# Minibinder variants against an HPr protein from Thermogemmatispora

A loop histidine, the residue that carries a phosphoryl group in classical HPr proteins, marks the site examined here on an HPr domain-containing protein from Thermogemmatispora.

Target sequence: MPIVERNLVITNKVGLHARPARLLVQTAALFQSQILLQYGAQTVNAKSIVGVLRLGARCGSTIHLRAEGEDAEEAVRSIEELVQRNFDEEEEADRPQGESTTGISSETPA

Starting minibinder, 68 residues: MGEGMSRKELRAFAKLLKDEIRAGVSKGDAEDLIRFMEGAKEESKDHPFRVSIADEIIAAAEENIRNQ

Computed backbone of the complex, before any changes:
């Protein structure tokens, strides 16, 4: 009965608001472990969009993640990566990157 | 609430919430959600679409409470 815990710092500007909350819930739902989030005096089910919204974590907040189950390590890792990437939402296709590139000749000599 | 979200994203968010509410949430969660969405309406009063989304969520939560 593996239990894995981790403290995560929310670094996206809007915190666990609508889109980040939806992404977190959808990610948590991929795993069979029971996943809880704690912030302040509140503990919520990470698989519940209602619960995650109630948590109200803002940018700069530290939340406590606890997963229990066979895939607990993978669950914690996946959610941590999502949080560290600011829920992917800021990046809207940022660079047209008009360098569909020919990597070899113009890249660094290394 | 929902700043930076398109209309399609707001609808998807609202659908996820309404589906969970209709599948069953505690009375306390439904009541807290109503209060949260009422606050979001005040903050979004210049955004009629966002207000309408909040109203949909509030209505679903109120119905859930009455069915308990």
């Amino acid at each position: 009965m593996p239990i894995v815990e981790r403290n995560l710092v929310i670094t996206n500007k809007v915190g666990l608001h609508a889109r980040p909350a939806r992404l977190l819930v959808q990610t948590a739902a991929l795993f069979q472990s029971q996943i809880l989030l704690q912030y302040g005096a509140q503990t919520v089910n990470a698989k519940s969009i209602v619960g995650v919204l109630r948590l109200g974590a803002r940018c700069g907040s530290t939340i406590h993640l606890r997963a229990e189950g066979e895939d607990a390590e993978e669950a914690v890792r996946s959610i941590e990566e999502l949080v560290q990437r600011n829920f992917d939402e800021e990046e809207e296709a940022d660079r047209p990157q008009g360098e569909s590139t020919t990597g070899i000749s113009s890249e660094t000599p290394a | 609430m929902g700043e930076g979200m398109s209309r399609k994203e707001l609808r998807a968010f609202a659908k996820l919430l309404k589906d969970e509410i209709r599948a069953g949430v505690s009375k306390g969660d439904a009541e807290d959600l109503i209060r949260f969405m009422e606050g979001a309406k005040e903050e979004s009063k210049d955004h009629p679409f966002r207000v309408s989304i909040a109203d949909e969520i509030i209505a679903a939560a109120e119905e859930n409470i009455r069915n308990q």

All structures and outcomes were computed rather than measured, with each mutation judged from a predicted interface.

In the starting model, the binder's N-terminal loop lay against target His17, Ala18 and Arg19. Helix 1 set Phe13, Leu16 and Leu17 on a hydrophobic patch formed by target Ala18, Ile49, Val50 and Leu53. On either side, binder Glu9 paired with target Arg19, and binder Glu20 hydrogen-bonded to target Ser48 and the backbone of Ile49. From helix 2, Asp29 and Asp32 formed salt bridges with target Arg54. Each design was compared with the best one so far, called the reference, beginning with this sequence.

## Target Arg54 and the histidine loop

The first design combined G28E and D29E, and predicted binding improved. Binder Gly28 had made no steady contact, and Glu28 only grazed target Arg54. Glu29 kept the aspartate's salt bridge and packing with Arg54 while also reaching target Val50, and binder Glu20 gained a hydrogen bond to the Val50 backbone. Longer acidic side chains may have let the binder settle more closely, although the mutations were not tested separately. Both were carried forward in the new reference.

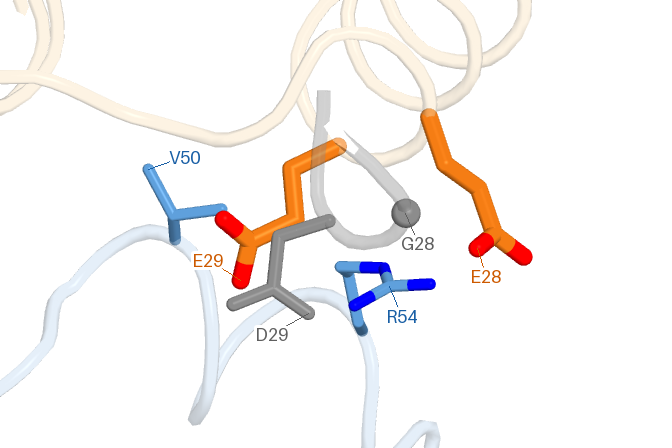
G28E and D29E beside target Val50 and Arg54, with old side chains in gray, new ones in orange and target residues in blue. The close-ups each come from a single predicted structure, whose polar contacts are dashed; only those that persist from model to model count as bonds in the text.

With M5I and D32I, the design ranked lower. Binder Met5 had rested against target Ala18 and Arg19, which the shorter, branched isoleucine hardly reached. On helix 2, Ile32 lay against target Arg54 but could not replace the salt bridge made by Asp32. Either loss could explain the result, and neither mutation was kept.

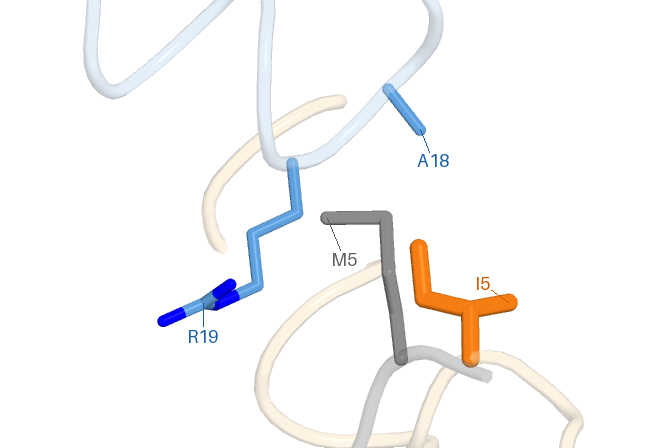
M5I in the binder, with target Ala18 and Arg19.

G2N left predicted binding essentially unchanged. Binder Gly2 had brushed target His17 and Ala18, whereas Asn2 brushed only His17. Elsewhere, binder Phe36 came to rest on target Leu53. The added amide apparently found no useful partner, and the reference stayed as it was.

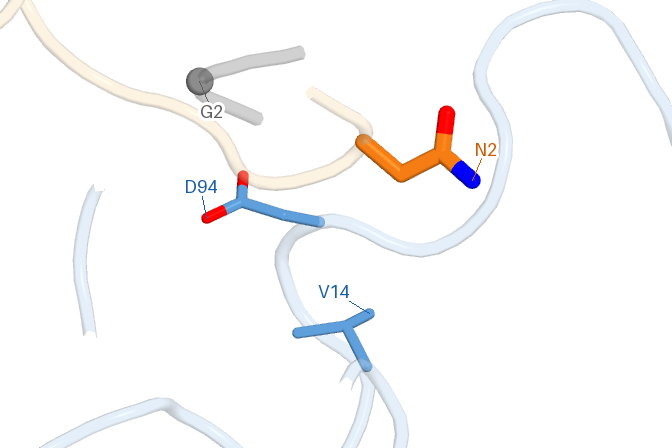
G2N with target Val14 and Asp94, the old binder superimposed on the new pose.

## Helix 1, the hydrophobic patch and its rim

Together, E9Q and F13S were predicted to impair binding severely. In the reference, binder Glu9 formed a salt bridge with target Arg19, and Phe13 covered target Ala18, Ile49 and Leu53. Glutamine removed the charge, while serine replaced a broad nonpolar ring with a small polar group. The variant could not be placed reliably on the target, so the loss of those interactions was a likely cause rather than something seen in a model. The design was dropped.

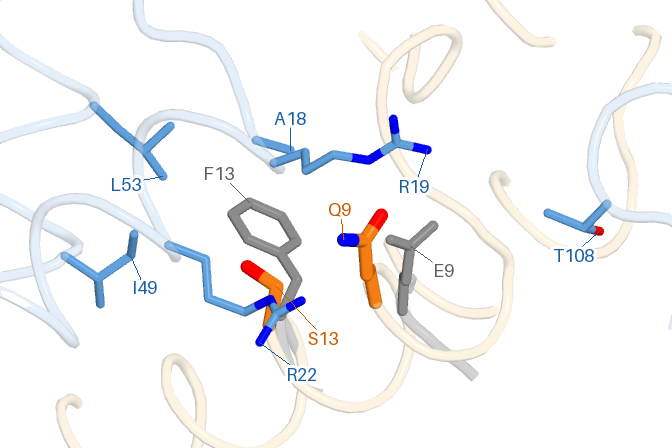
E9Q and F13S overlaid on the earlier pose, near target Ala18, Arg19, Arg22, Ile49 and Leu53.

At the same positions, E9I and F13W also gave a large predicted loss and were set aside. Isoleucine could not pair with target Arg19. Tryptophan preserved aromatic character, but may have been too bulky for the space phenylalanine occupied between target Ala18, Ile49 and Leu53. With no dependable bound structure, and both positions changed at once, the effects of charge and size could not be separated.

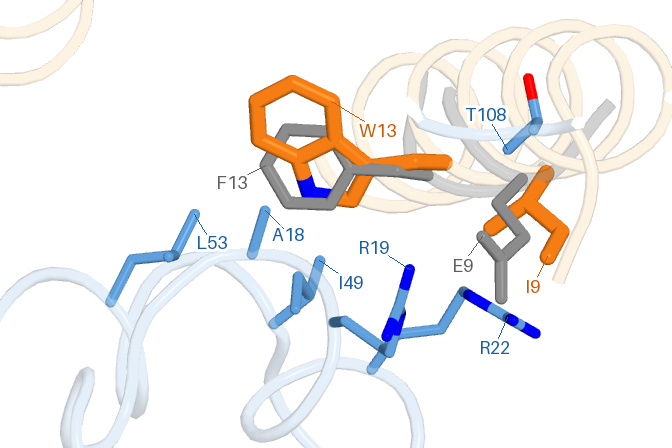
E9I and F13W placed on the earlier pose, with target Ala18, Arg19, Arg22, Ile49 and Leu53.

The design carrying F13A and E29A ranked far below the reference, which was retained. Alanine at binder position 13 removed the ring from the hydrophobic patch, and at position 29 it removed the side chain that met target Val50 and paired with Arg54. The binder's placement was again uncertain. Because Glu9 was intact here, suspicion fell on the change at Phe13, though losing Glu29 may also have contributed.

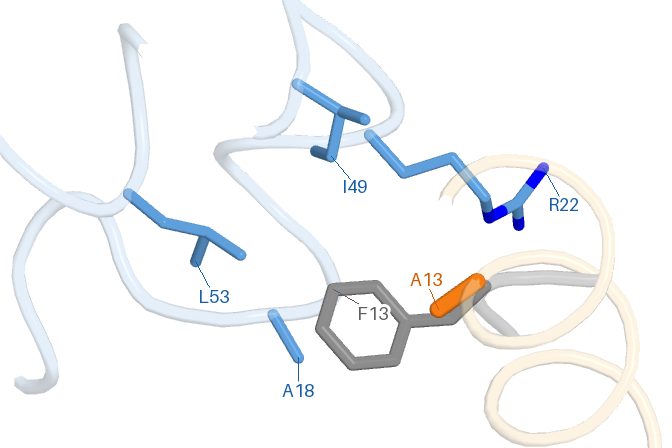
F13A superimposed on the earlier pose, among target Ala18, Arg22, Ile49 and Leu53.

Pairing G2F with F36I produced a large predicted gain. Binder Phe2 settled against target Ala18, which glycine had only skimmed. Phe36 had been in marginal contact with target His17, whereas Ile36 leaned on target Arg54. Binder Met1 also gained packing against target His17 and Leu53, along with a backbone-to-backbone hydrogen bond to Ala18. The benefit plausibly came from a better-seated N-terminal loop and more nonpolar contact around the patch, but neither mutation could be credited alone. This design became the reference.

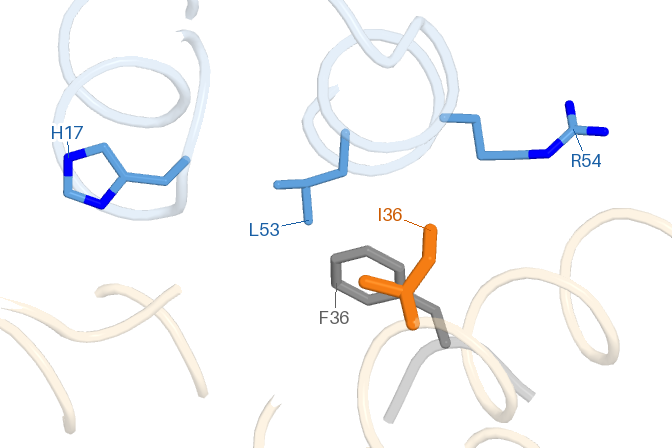
F36I in the binder, beside target His17, Leu53 and Arg54.

F13K and I36Y were predicted to be strongly deleterious as a pair and were not adopted. No trustworthy complex emerged. In the reference arrangement, binder Lys13 would have brought a charge against nonpolar target Ala18, Ile49 and Leu53, on a surface already flanked by arginines. Tyr36 would have restored a large ring where isoleucine had fitted against target Arg54. Either could have disrupted the fit.

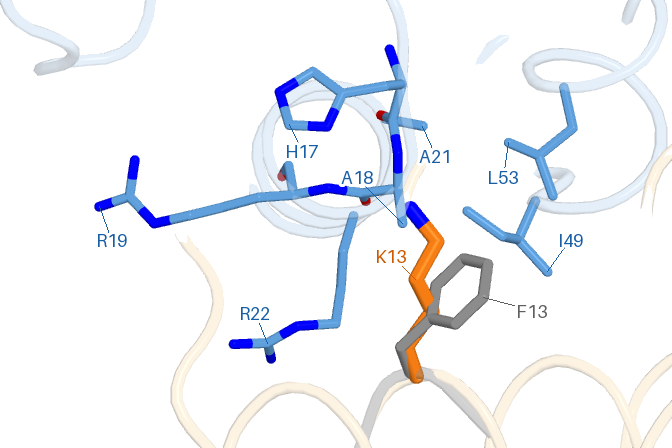
F13K laid onto the earlier pose, with target residues including Ala18, Arg19, Arg22, Ile49 and Leu53.

## The target surface from Ser48 to Arg54

A design with D32S and D46Y ranked about level with the reference and did not replace it. Binder Ser32 stayed against target Arg54, exchanging the aspartate's salt bridge for a hydrogen bond, and binder Glu29 also lost its salt bridge to that arginine. Loop position 46 made no lasting target contact with either side chain. Arg54 therefore seemed to tolerate a neutral polar partner at position 32.

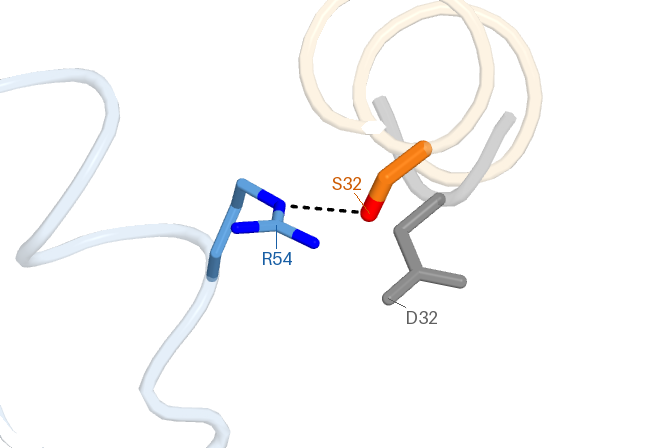
D32S in the binder, next to target Arg54.

Predicted binding was reduced by F13V with L17E. The binder adopted a different pose, in which Val13 had no steady target contact. Binder Leu17 had lain against target Ile49, Val50 and Leu53, but Glu17 sat against Ser48 and Ile49, hydrogen-bonding to the serine and the isoleucine backbone. These were partners of binder Glu20 in the reference, suggesting that the new carboxylate drew helix 1 out of register as its hydrophobic contact shrank. Neither mutation was retained.

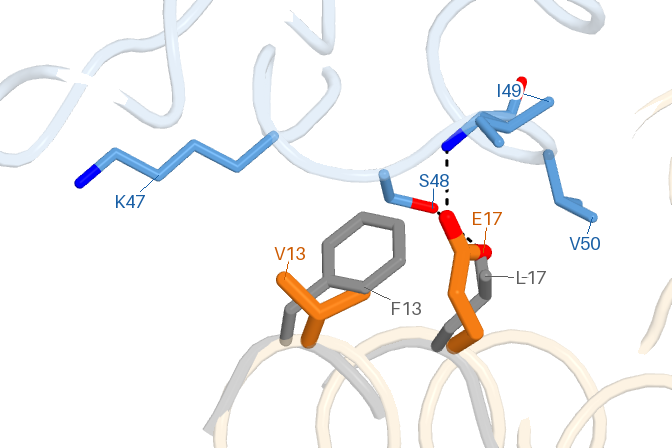
F13V and L17E with target Lys47, Ser48, Ile49 and Val50, the old binder overlaid on the new pose.

On its own, D32S was predicted to be neutral. Binder Ser32 again touched and hydrogen-bonded to target Arg54, and the salt bridges from positions 29 and 32 again disappeared. The match with the earlier pair indicated that D46Y had not been masking a cost, and that a charge at position 32 was dispensable in this background. The reference kept Asp32.

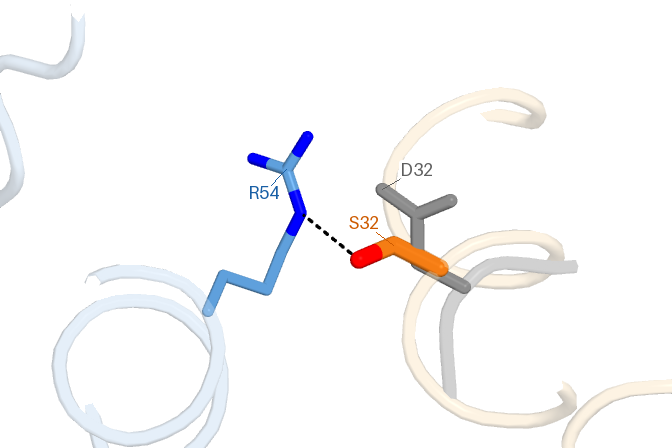
The D32S mutation, shown with target Arg54.

Next came L17A, which was predicted to improve binding. Binder Ala17 gave up leucine's packing against target Ile49, Val50 and Leu53, keeping only a glancing contact with Ile49, while binder Ile36 gained contact with Leu53. The contacts at position 17 did not themselves explain the gain. One possibility was that leucine had crowded the interface, and that a smaller nonpolar residue let helix 2 approach the patch. L17A joined the reference.

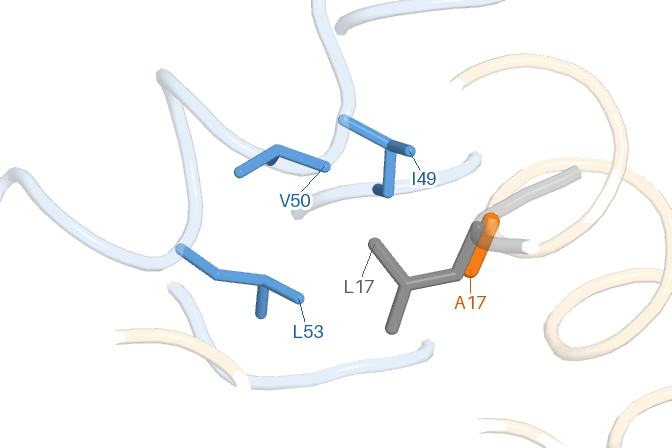
L17A in the binder, facing target Ile49, Val50 and Leu53.

Introducing A12E and E20L sharply reduced predicted binding. In the reference, binder Glu20 nestled against target Ser48, Ile49 and Val50, hydrogen-bonding to the serine and to the backbone of the latter two residues. Leucine's side chain could form none of those bonds. Binder Ala12 had only lightly touched target Arg22, and what Glu12 did was unknown because the variant had no reliable pose. E20L seemed the likelier cause, and both mutations were discarded.

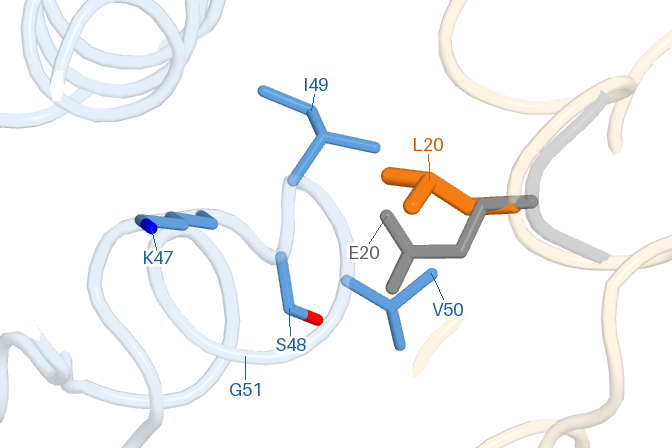
E20L set on the earlier pose, beside target Lys47, Ser48, Ile49, Val50 and Gly51.

## The binder's N-terminus and the ends of helix 1

The combination of M1F and R50M brought a predicted loss and was not kept. Binder Phe1 retained methionine's packing against target His17, Ala18 and Leu53, but the backbone hydrogen bond to Ala18 was gone. Binder Phe13 picked up a contact with target Arg22. The rigid ring at position 1 may have shifted the terminal backbone. Binder position 50, in helix 3, made no steady target contact before or after, although an effect on the binder's fold could not be excluded.

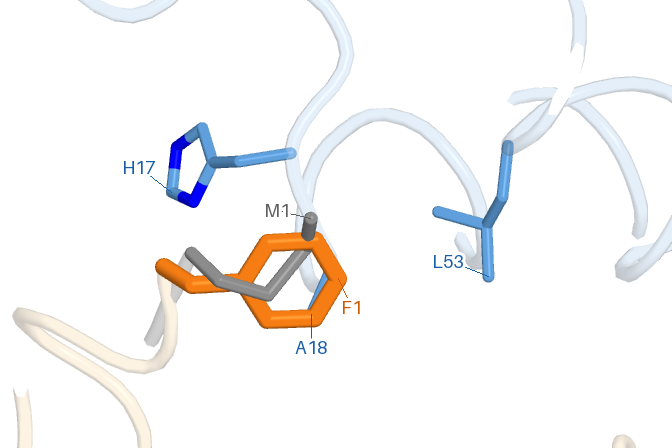
M1F in the binder, with target His17, Ala18 and Leu53.

S6A with E9D made little difference to predicted binding, so the reference stood. Binder position 6 had no consistent target partner in either form. The shorter Asp9 formed a salt bridge with target Arg22 instead of Arg19, suggesting that either arginine could satisfy an acid at this position.

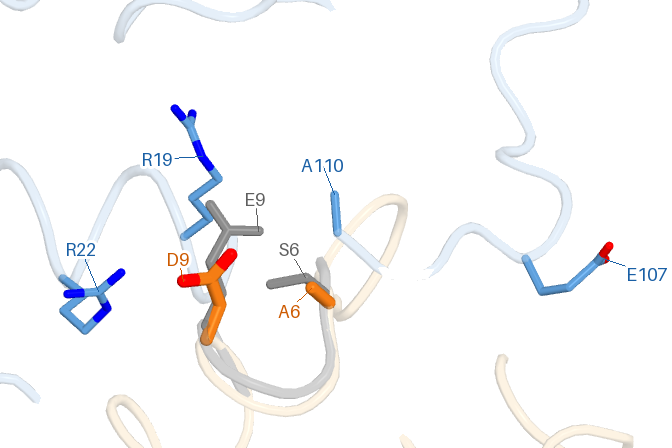
S6A and E9D with target Arg19, Arg22, Glu107 and Ala110.

The single mutation E20W ranked far lower and was not carried forward. Binder Trp20 still lay against target Ser48, Ile49 and Val50, but made none of glutamate's hydrogen bonds. Binder Glu28 and Glu29 lost their salt bridges to target Arg54, and Glu29 lost its packing there too, while binder Leu16 gained a contact with target Gln26. Backbone amides at the start of a helix, where Ile49 and Val50 sit, are natural partners for a carboxylate, and nonpolar bulk appeared unable to substitute.

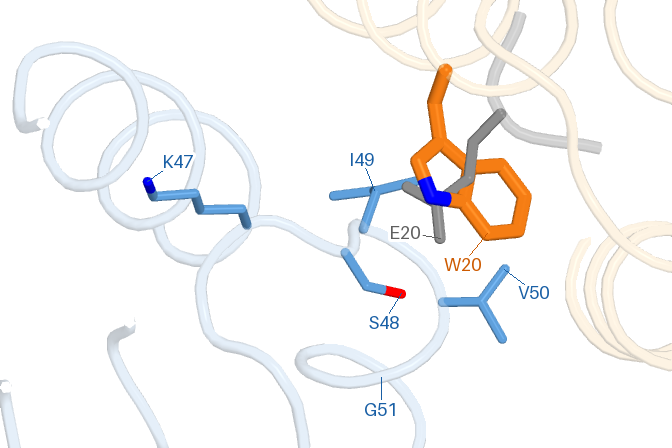
E20W in the binder, beside target Lys47, Ser48, Ile49, Val50 and Gly51.

## The whole interface

The best design overall carried G2F, L17A, G28E, D29E and F36I. It ranked far higher than the start, and its interface was predicted with confidence.

Final sequence: MFEGMSRKELRAFAKLAKDEIRAGVSKEEAEDLIRIMEGAKEESKDHPFRVSIADEIIAAAEENIRNQ

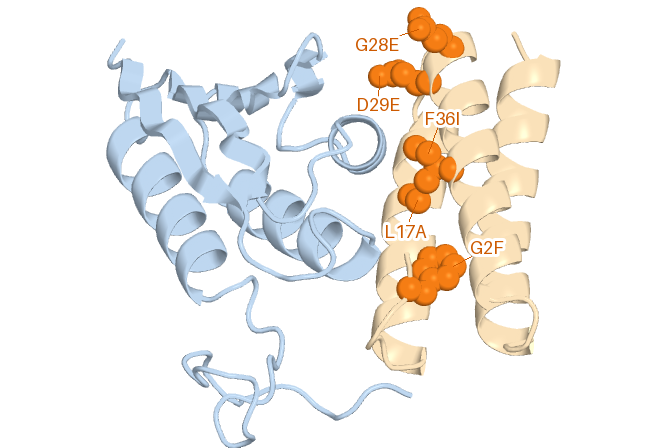
The final complex, with the target in pale blue, the binder in pale orange and side chains that differ from the start as orange spheres.

The predictions favored a hydrophobic center held between polar contacts. The clearest preference was for glutamate at binder position 20, hydrogen-bonding to target Ser48 and the Ile49 and Val50 backbone. Phenylalanine was favored at position 13, over target Ala18, Ile49 and Leu53: every design that replaced it ranked lower, though each carried a second mutation. Alanine was preferred to leucine at position 17. Binder Leu16 and Leu33 added nonpolar contact but were never varied.

Around the target's His17 loop, the favored binder combination was Met1, Phe2 and Met5, accompanied by Ile36 against target Leu53 and Arg54. Acidic side chains suited the flanking arginines, with glutamate or aspartate at binder position 9 facing Arg19 or Arg22, and Glu28 and Glu29 facing Arg54. Position 32 accepted either aspartate or serine.

The predictions argued against hydrophobic replacements for Glu20 and, less directly, against shrinking, enlarging or charging the side chain at position 13, placing an acid at position 17, or disturbing the backbone hydrogen bond between binder Met1 and target Ala18.